The target is an acyl carrier protein from Alphaproteobacteria.

Target sequence: MAIADVNDILFKLSGIAAEHFGVAGLQLRESTTAADVPGWDSIAHIQLMLRVEEEFGIRFKTVEIGGVQNVGELARRVMDHLRQ

Starting antibody Fv, with each chain numbered sequentially: VH: DVQLQESGPSLVKPSQTLSLTCSVTGDSDIGYGMSWIRKFPGNRLEYMGYVLYDDETNYNPSLKSRISITRDTSKNQYYLDLNSVTTEDTATYYCANLIRPYWGQGTLVTVSA VL: DIVLTQSPATLSVTPGNSVSLSCRASQSVRNNLHWYQQKSHESPRLLIKAATRLESGIPSRFSGSGSGTDFTLSINSVETEDFGMYFCQQDRDSLFTFGGGTKLEIK

All structures and binding effects described here are computed predictions, and none has been measured.

The first step is heavy-chain Y53N, in CDR-H2, where the tyrosine rests against target I46. Predicted affinity is about the same, and the starting design stays. The asparagine makes no lasting contact, and heavy-chain L98 also leaves target I46, suggesting that these contacts contribute little at this stage.

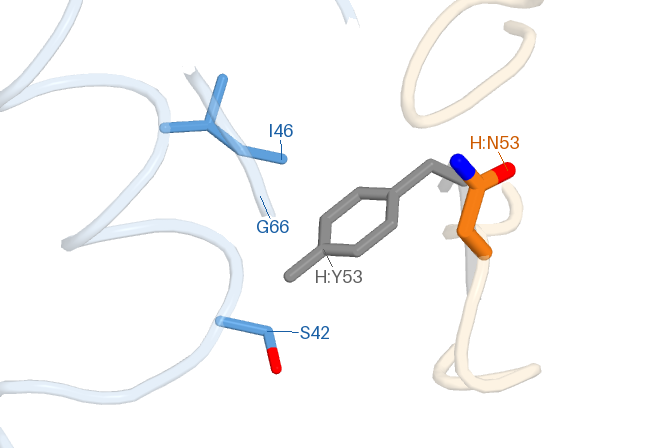
Heavy-chain Y53N with target S42, I46 and G66, showing the old side chain in gray, the new one in orange and target residues in blue. Each close-up shows one of several predicted models, with close polar atoms joined by dashes; the text follows the consensus of the predictions, so the two can differ.

Heavy-chain I99F replaces a CDR-H3 isoleucine that also lies against target I46. The swap is computed to be favorable and is carried forward. The phenylalanine keeps I46 and reaches target L50, while heavy-chain Y32 and Y53 pick up target L50 and I65, respectively. The larger ring probably covers more of the nonpolar helix face formed by I46 and L50.

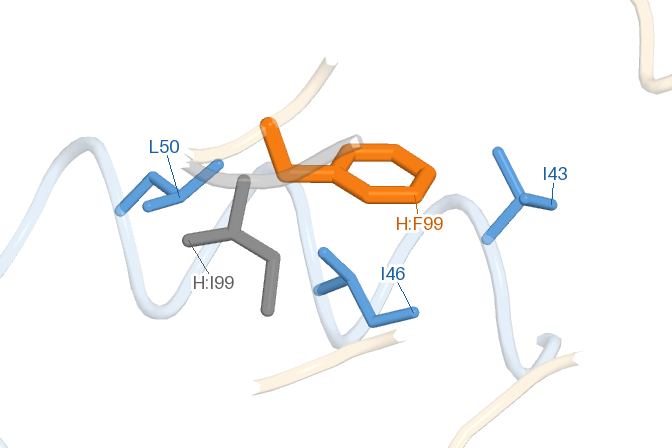
Heavy-chain I99F with target I43, I46 and L50.

In CDR-H1, heavy-chain S28T adds a methyl group to a serine that has no regular contact with the target. It ranks level with the best design so far and is not kept. The threonine finds no partner either, which is likely why it matters so little.

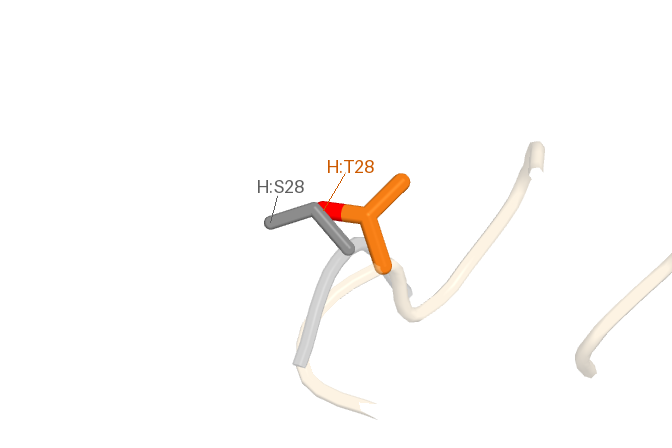
Heavy-chain S28T, with no target residue near enough to draw.

The next step combines heavy-chain D29V, heavy-chain Y53F and light-chain R30Y. In CDR-H1, D29 touches target K61 and hydrogen bonds to T62. Y53 lies against target I46, I65 and G66, and R30, in CDR-L1, hydrogen bonds to the backbone of target E19 and H20. This design is predicted to bind worse and is dropped. The new valine and tyrosine make no lasting contacts, while the phenylalanine sits against target S42, H45, I46 and G66. Lost hydrogen bonds are a plausible cause, but no single swap can be blamed.

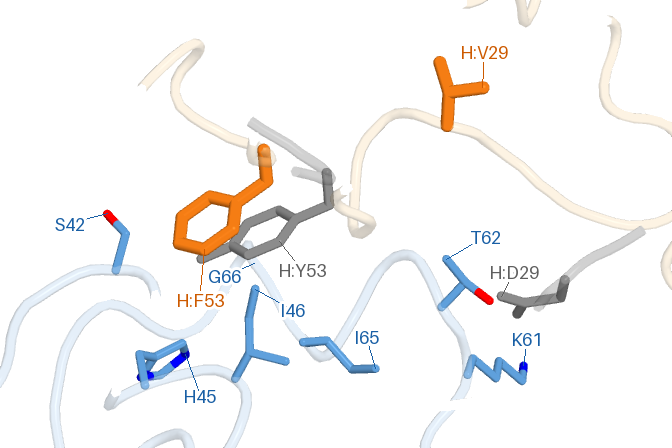
Heavy-chain Y53F and D29V with target S42, H45, I46, K61, T62, I65 and G66.

Heavy-chain Y53D puts a short acidic side chain in place of the ring that meets target I46, I65 and G66. No change in affinity is expected, so the tyrosine stays. The aspartate only grazes target T62, and heavy-chain D54 loses its hydrogen bond to target S42, although heavy-chain R100 gains contact with target L50. The contacts do not readily explain why these losses cost so little.

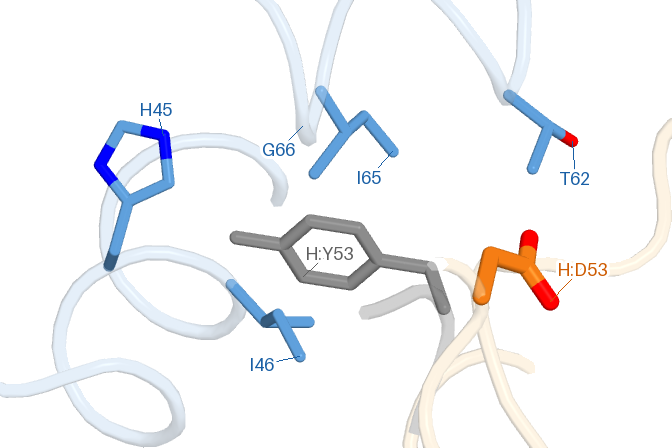
Heavy-chain Y53D with target H45, I46, T62, I65 and G66.

Heavy-chain R100F changes a CDR-H3 arginine that forms a salt bridge with target E53, hydrogen bonds to the backbone of F60 and lies against R59 despite their like charges. Predicted affinity is lower, and the arginine is retained. The phenylalanine has no regular partner on the target, and new contacts from heavy-chain L98 and F99 do not make up for it. This polar spot appears to need a charged hydrogen bond donor, a role the ring cannot fill.

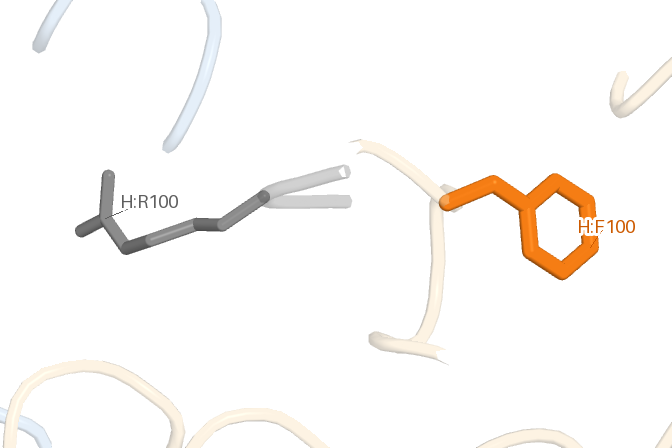
Heavy-chain R100F, with the old binder laid onto the new pose and no target residue near enough to draw.

Heavy-chain Y32R alters a CDR-H1 tyrosine that contacts target I46, M49, L50 and I65 and hydrogen bonds to E53. The swap is computed to be unfavorable and is discarded. The arginine forms a salt bridge with target E53 and bonds to the F60 backbone, but heavy-chain R100 loses its own bond there. Of the nonpolar contacts, only I65 remains. The likely problem is that hydrophobic coverage is traded for a second positive charge that competes with R100 and sits near target R59.

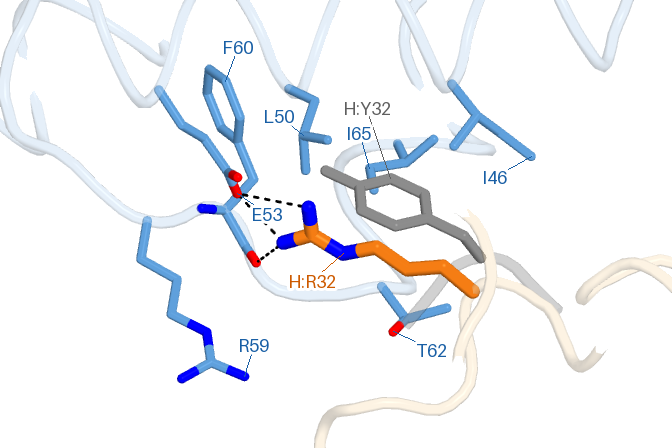
Heavy-chain Y32R with target I46, L50, E53, R59, F60, T62 and I65.

At the neighboring position, heavy-chain G33L gives a side chain to a glycine that makes no lasting target contact. It ranks better and becomes the best design so far. The leucine does not engage the target either. Instead, heavy-chain D29 exchanges its contacts with target K61 and T62 for a salt bridge with R59, and heavy-chain F99 reaches target Q47. The benefit is presumably indirect, perhaps because the leucine fills space within the antibody or restrains CDR-H1.

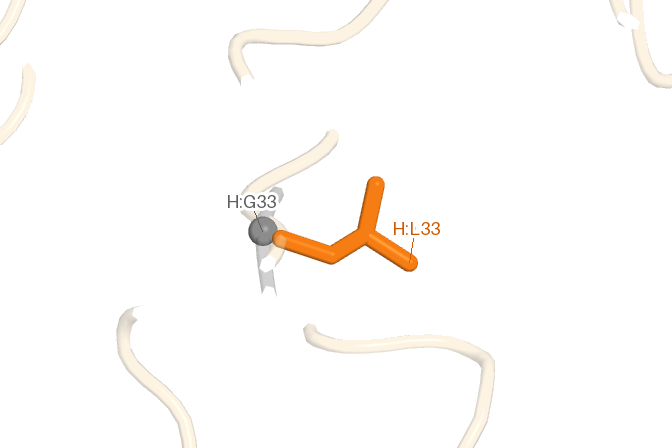
Heavy-chain G33L, with no target residue near enough to draw.

Heavy-chain I30V, heavy-chain L33I and light-chain R53K are made together. The backbone of I30 hydrogen bonds to target T62, and L33 has no target partner. R53, in CDR-L2, forms a salt bridge with target E54 but sits near the like-charged R51. The combination is expected to enhance affinity, and all three swaps are kept. The valine preserves the backbone bond, the isoleucine brushes target I43 and I46, and heavy-chain F99 gains target I43. The lysine holds E54 without approaching R51, while light-chain K49 gives up its own bridge to E54. Less repulsion and a closer nonpolar fit may both help, though their shares cannot be separated.

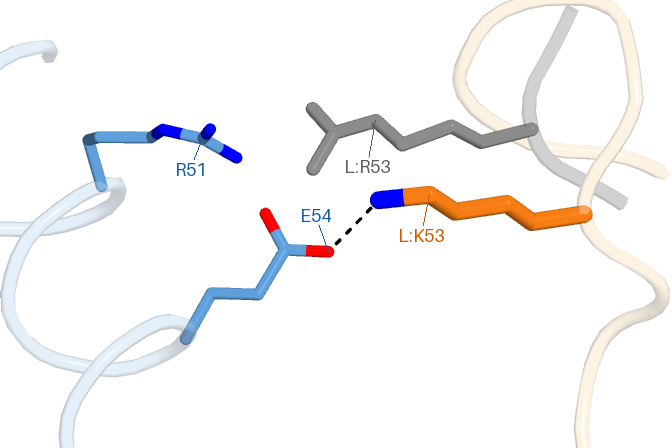
Light-chain R53K with target R51 and E54.

Heavy-chain G31A is paired with heavy-chain Y53T. The glycine's backbone hydrogen bonds to target T62, and the tyrosine now spans target S42, H45, I46 and G66. The pair ranks worse and is set aside. Both new residues merely skim T62. The backbone bonds from heavy-chain positions 30 and 31 disappear, and heavy-chain L52 loses target S42 and I43. The added methyl may disturb CDR-H1, the missing ring may loosen CDR-H2, or both.

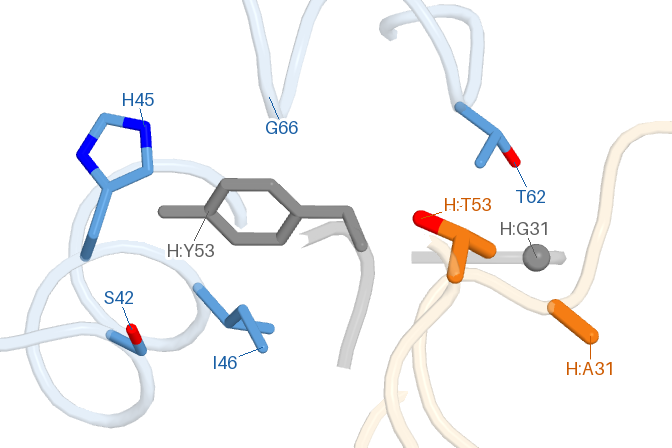
Heavy-chain Y53T and G31A with target S42, H45, I46, T62 and G66.

Another step joins heavy-chain D27Y, Y32N and Y53L. D27, in CDR-H1, forms a salt bridge with target K61, Y32 contacts target I46, T62 and I65, and Y53 covers the same patch as before. Predicted affinity is lower, so none of the swaps is adopted. The new tyrosine only brushes K61, the asparagine keeps I46 and I65, and the leucine touches just T62. Heavy-chain V30 and G31 again lose their backbone bonds to T62. These losses and the broken salt bridge could each contribute.

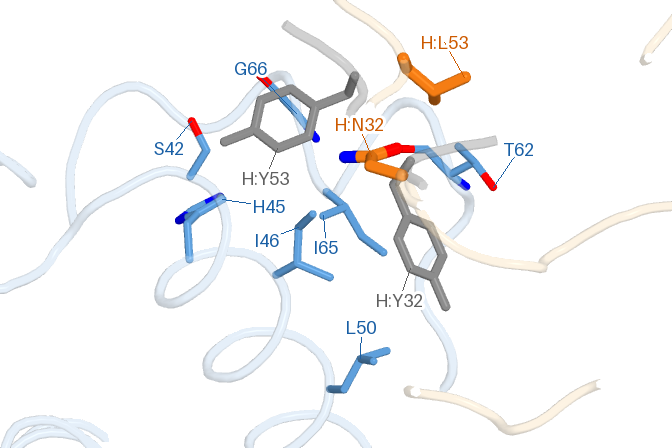
Heavy-chain Y32N and Y53L with target S42, H45, I46, L50, T62, I65 and G66.

Heavy-chain Y50T shortens a CDR-H2 residue whose ring lies against target I43. This swap is expected to reduce affinity, and the tyrosine stays. The threonine makes no lasting contact, and heavy-chain F99 also loses I43. A small polar side chain probably leaves this hydrophobic target residue less well enclosed.

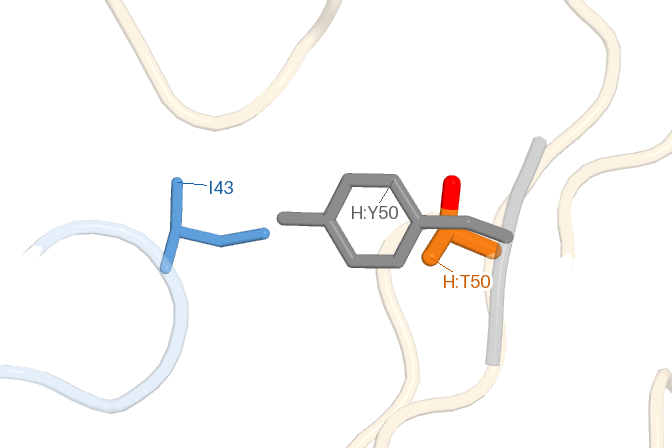
Heavy-chain Y50T with target I43.

Heavy-chain E56I comes with light-chain R30Q. E56, in CDR-H2, hydrogen bonds to target S42, while R30 by now has no regular target contact. The result is predicted to bind better, and both swaps are carried forward. The isoleucine only grazes S42, and the glutamine has no partner. Removing two charges from the rim might lower the cost of shedding water, but the contacts neither explain the gain nor show which swap provides it.

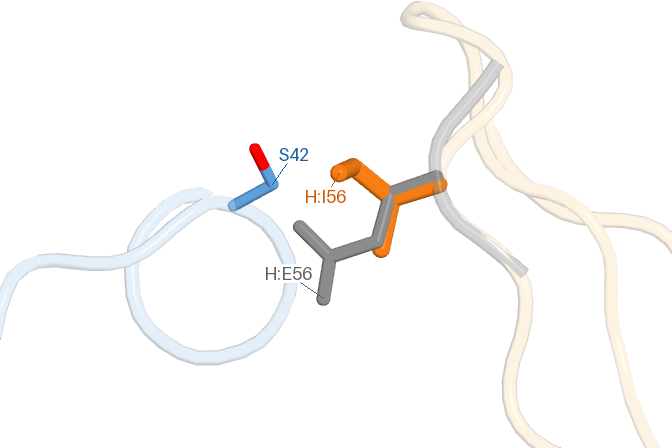
Heavy-chain E56I with target S42.

Heavy-chain L52I changes the branching of a CDR-H2 leucine that touches target S42, I43 and I46. It is computed to be unfavorable, and the leucine is kept. The isoleucine holds S42 and I46 but misses I43. Since the two side chains are equal in size and similarly hydrophobic, shape is the likely reason.

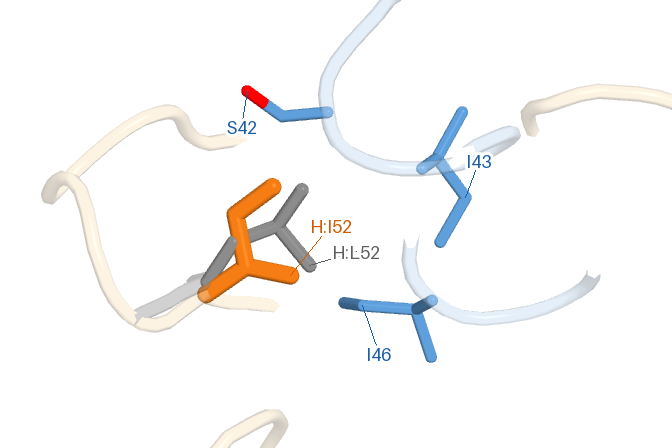
Heavy-chain L52I with target S42, I43 and I46.

Heavy-chain Y53T is then made alone, with the tyrosine resting on target S42, I46 and G66. It ranks worse than the best design so far and is not kept. The threonine makes only glancing contact with target T62 and G66, so this swap could account for at least part of the earlier loss alongside G31A. Asparagine and aspartate were tolerated here in earlier designs, so the ring may matter more once its surroundings have changed, or threonine may simply fit poorly.

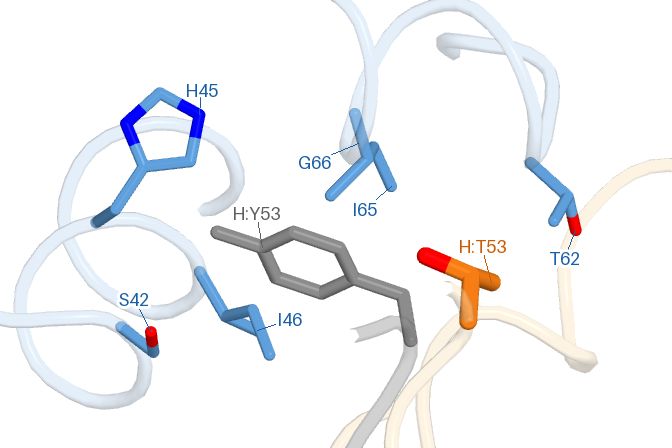
Heavy-chain Y53T with target S42, H45, I46, T62, I65 and G66.

The best design overall carries heavy-chain I30V, G33I, E56I and I99F, with light-chain R30Q and R53K. It ranks far better than the starting design, and its interface is predicted with confidence.

Final sequence: VH: DVQLQESGPSLVKPSQTLSLTCSVTGDSDVGYIMSWIRKFPGNRLEYMGYVLYDDITNYNPSLKSRISITRDTSKNQYYLDLNSVTTEDTATYYCANLFRPYWGQGTLVTVSA VL: DIVLTQSPATLSVTPGNSVSLSCRASQSVQNNLHWYQQKSHESPRLLIKAATKLESGIPSRFSGSGSGTDFTLSINSVETEDFGMYFCQQDRDSLFTFGGGTKLEIK

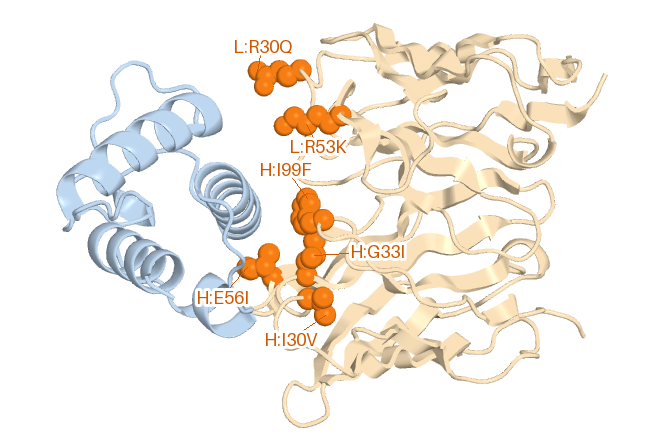
The whole final complex, with the target in pale blue, the binder in pale orange and the side chains that differ from the start as orange spheres.

Against this target, the predictions favor large, well-fitted nonpolar side chains over target I43, I46, L50 and I65. On the heavy chain, that means phenylalanine at 99, tyrosine at 32 and 50, and leucine rather than isoleucine at 52. Tyrosine is the safest choice at heavy-chain 53, although some earlier designs tolerate its loss. At heavy-chain 33, leucine is preferred to glycine even without touching the target, and isoleucine serves in the best design.

Around this core, the favored design matches the target's charges: heavy-chain R100 with target E53, heavy-chain D29 with target R59, and light-chain K53 with target E54. The CDR-H1 backbone, including G31, hydrogen bonds to target T62, and heavy-chain D54 does so to target S42. Charges at heavy-chain 56 and light-chain 30 appear dispensable. The predictions argue against replacing heavy-chain R100 with a nonpolar ring, adding a second arginine at heavy-chain 32, uncovering target I43, and combinations that pull the CDR-H1 backbone away from target T62.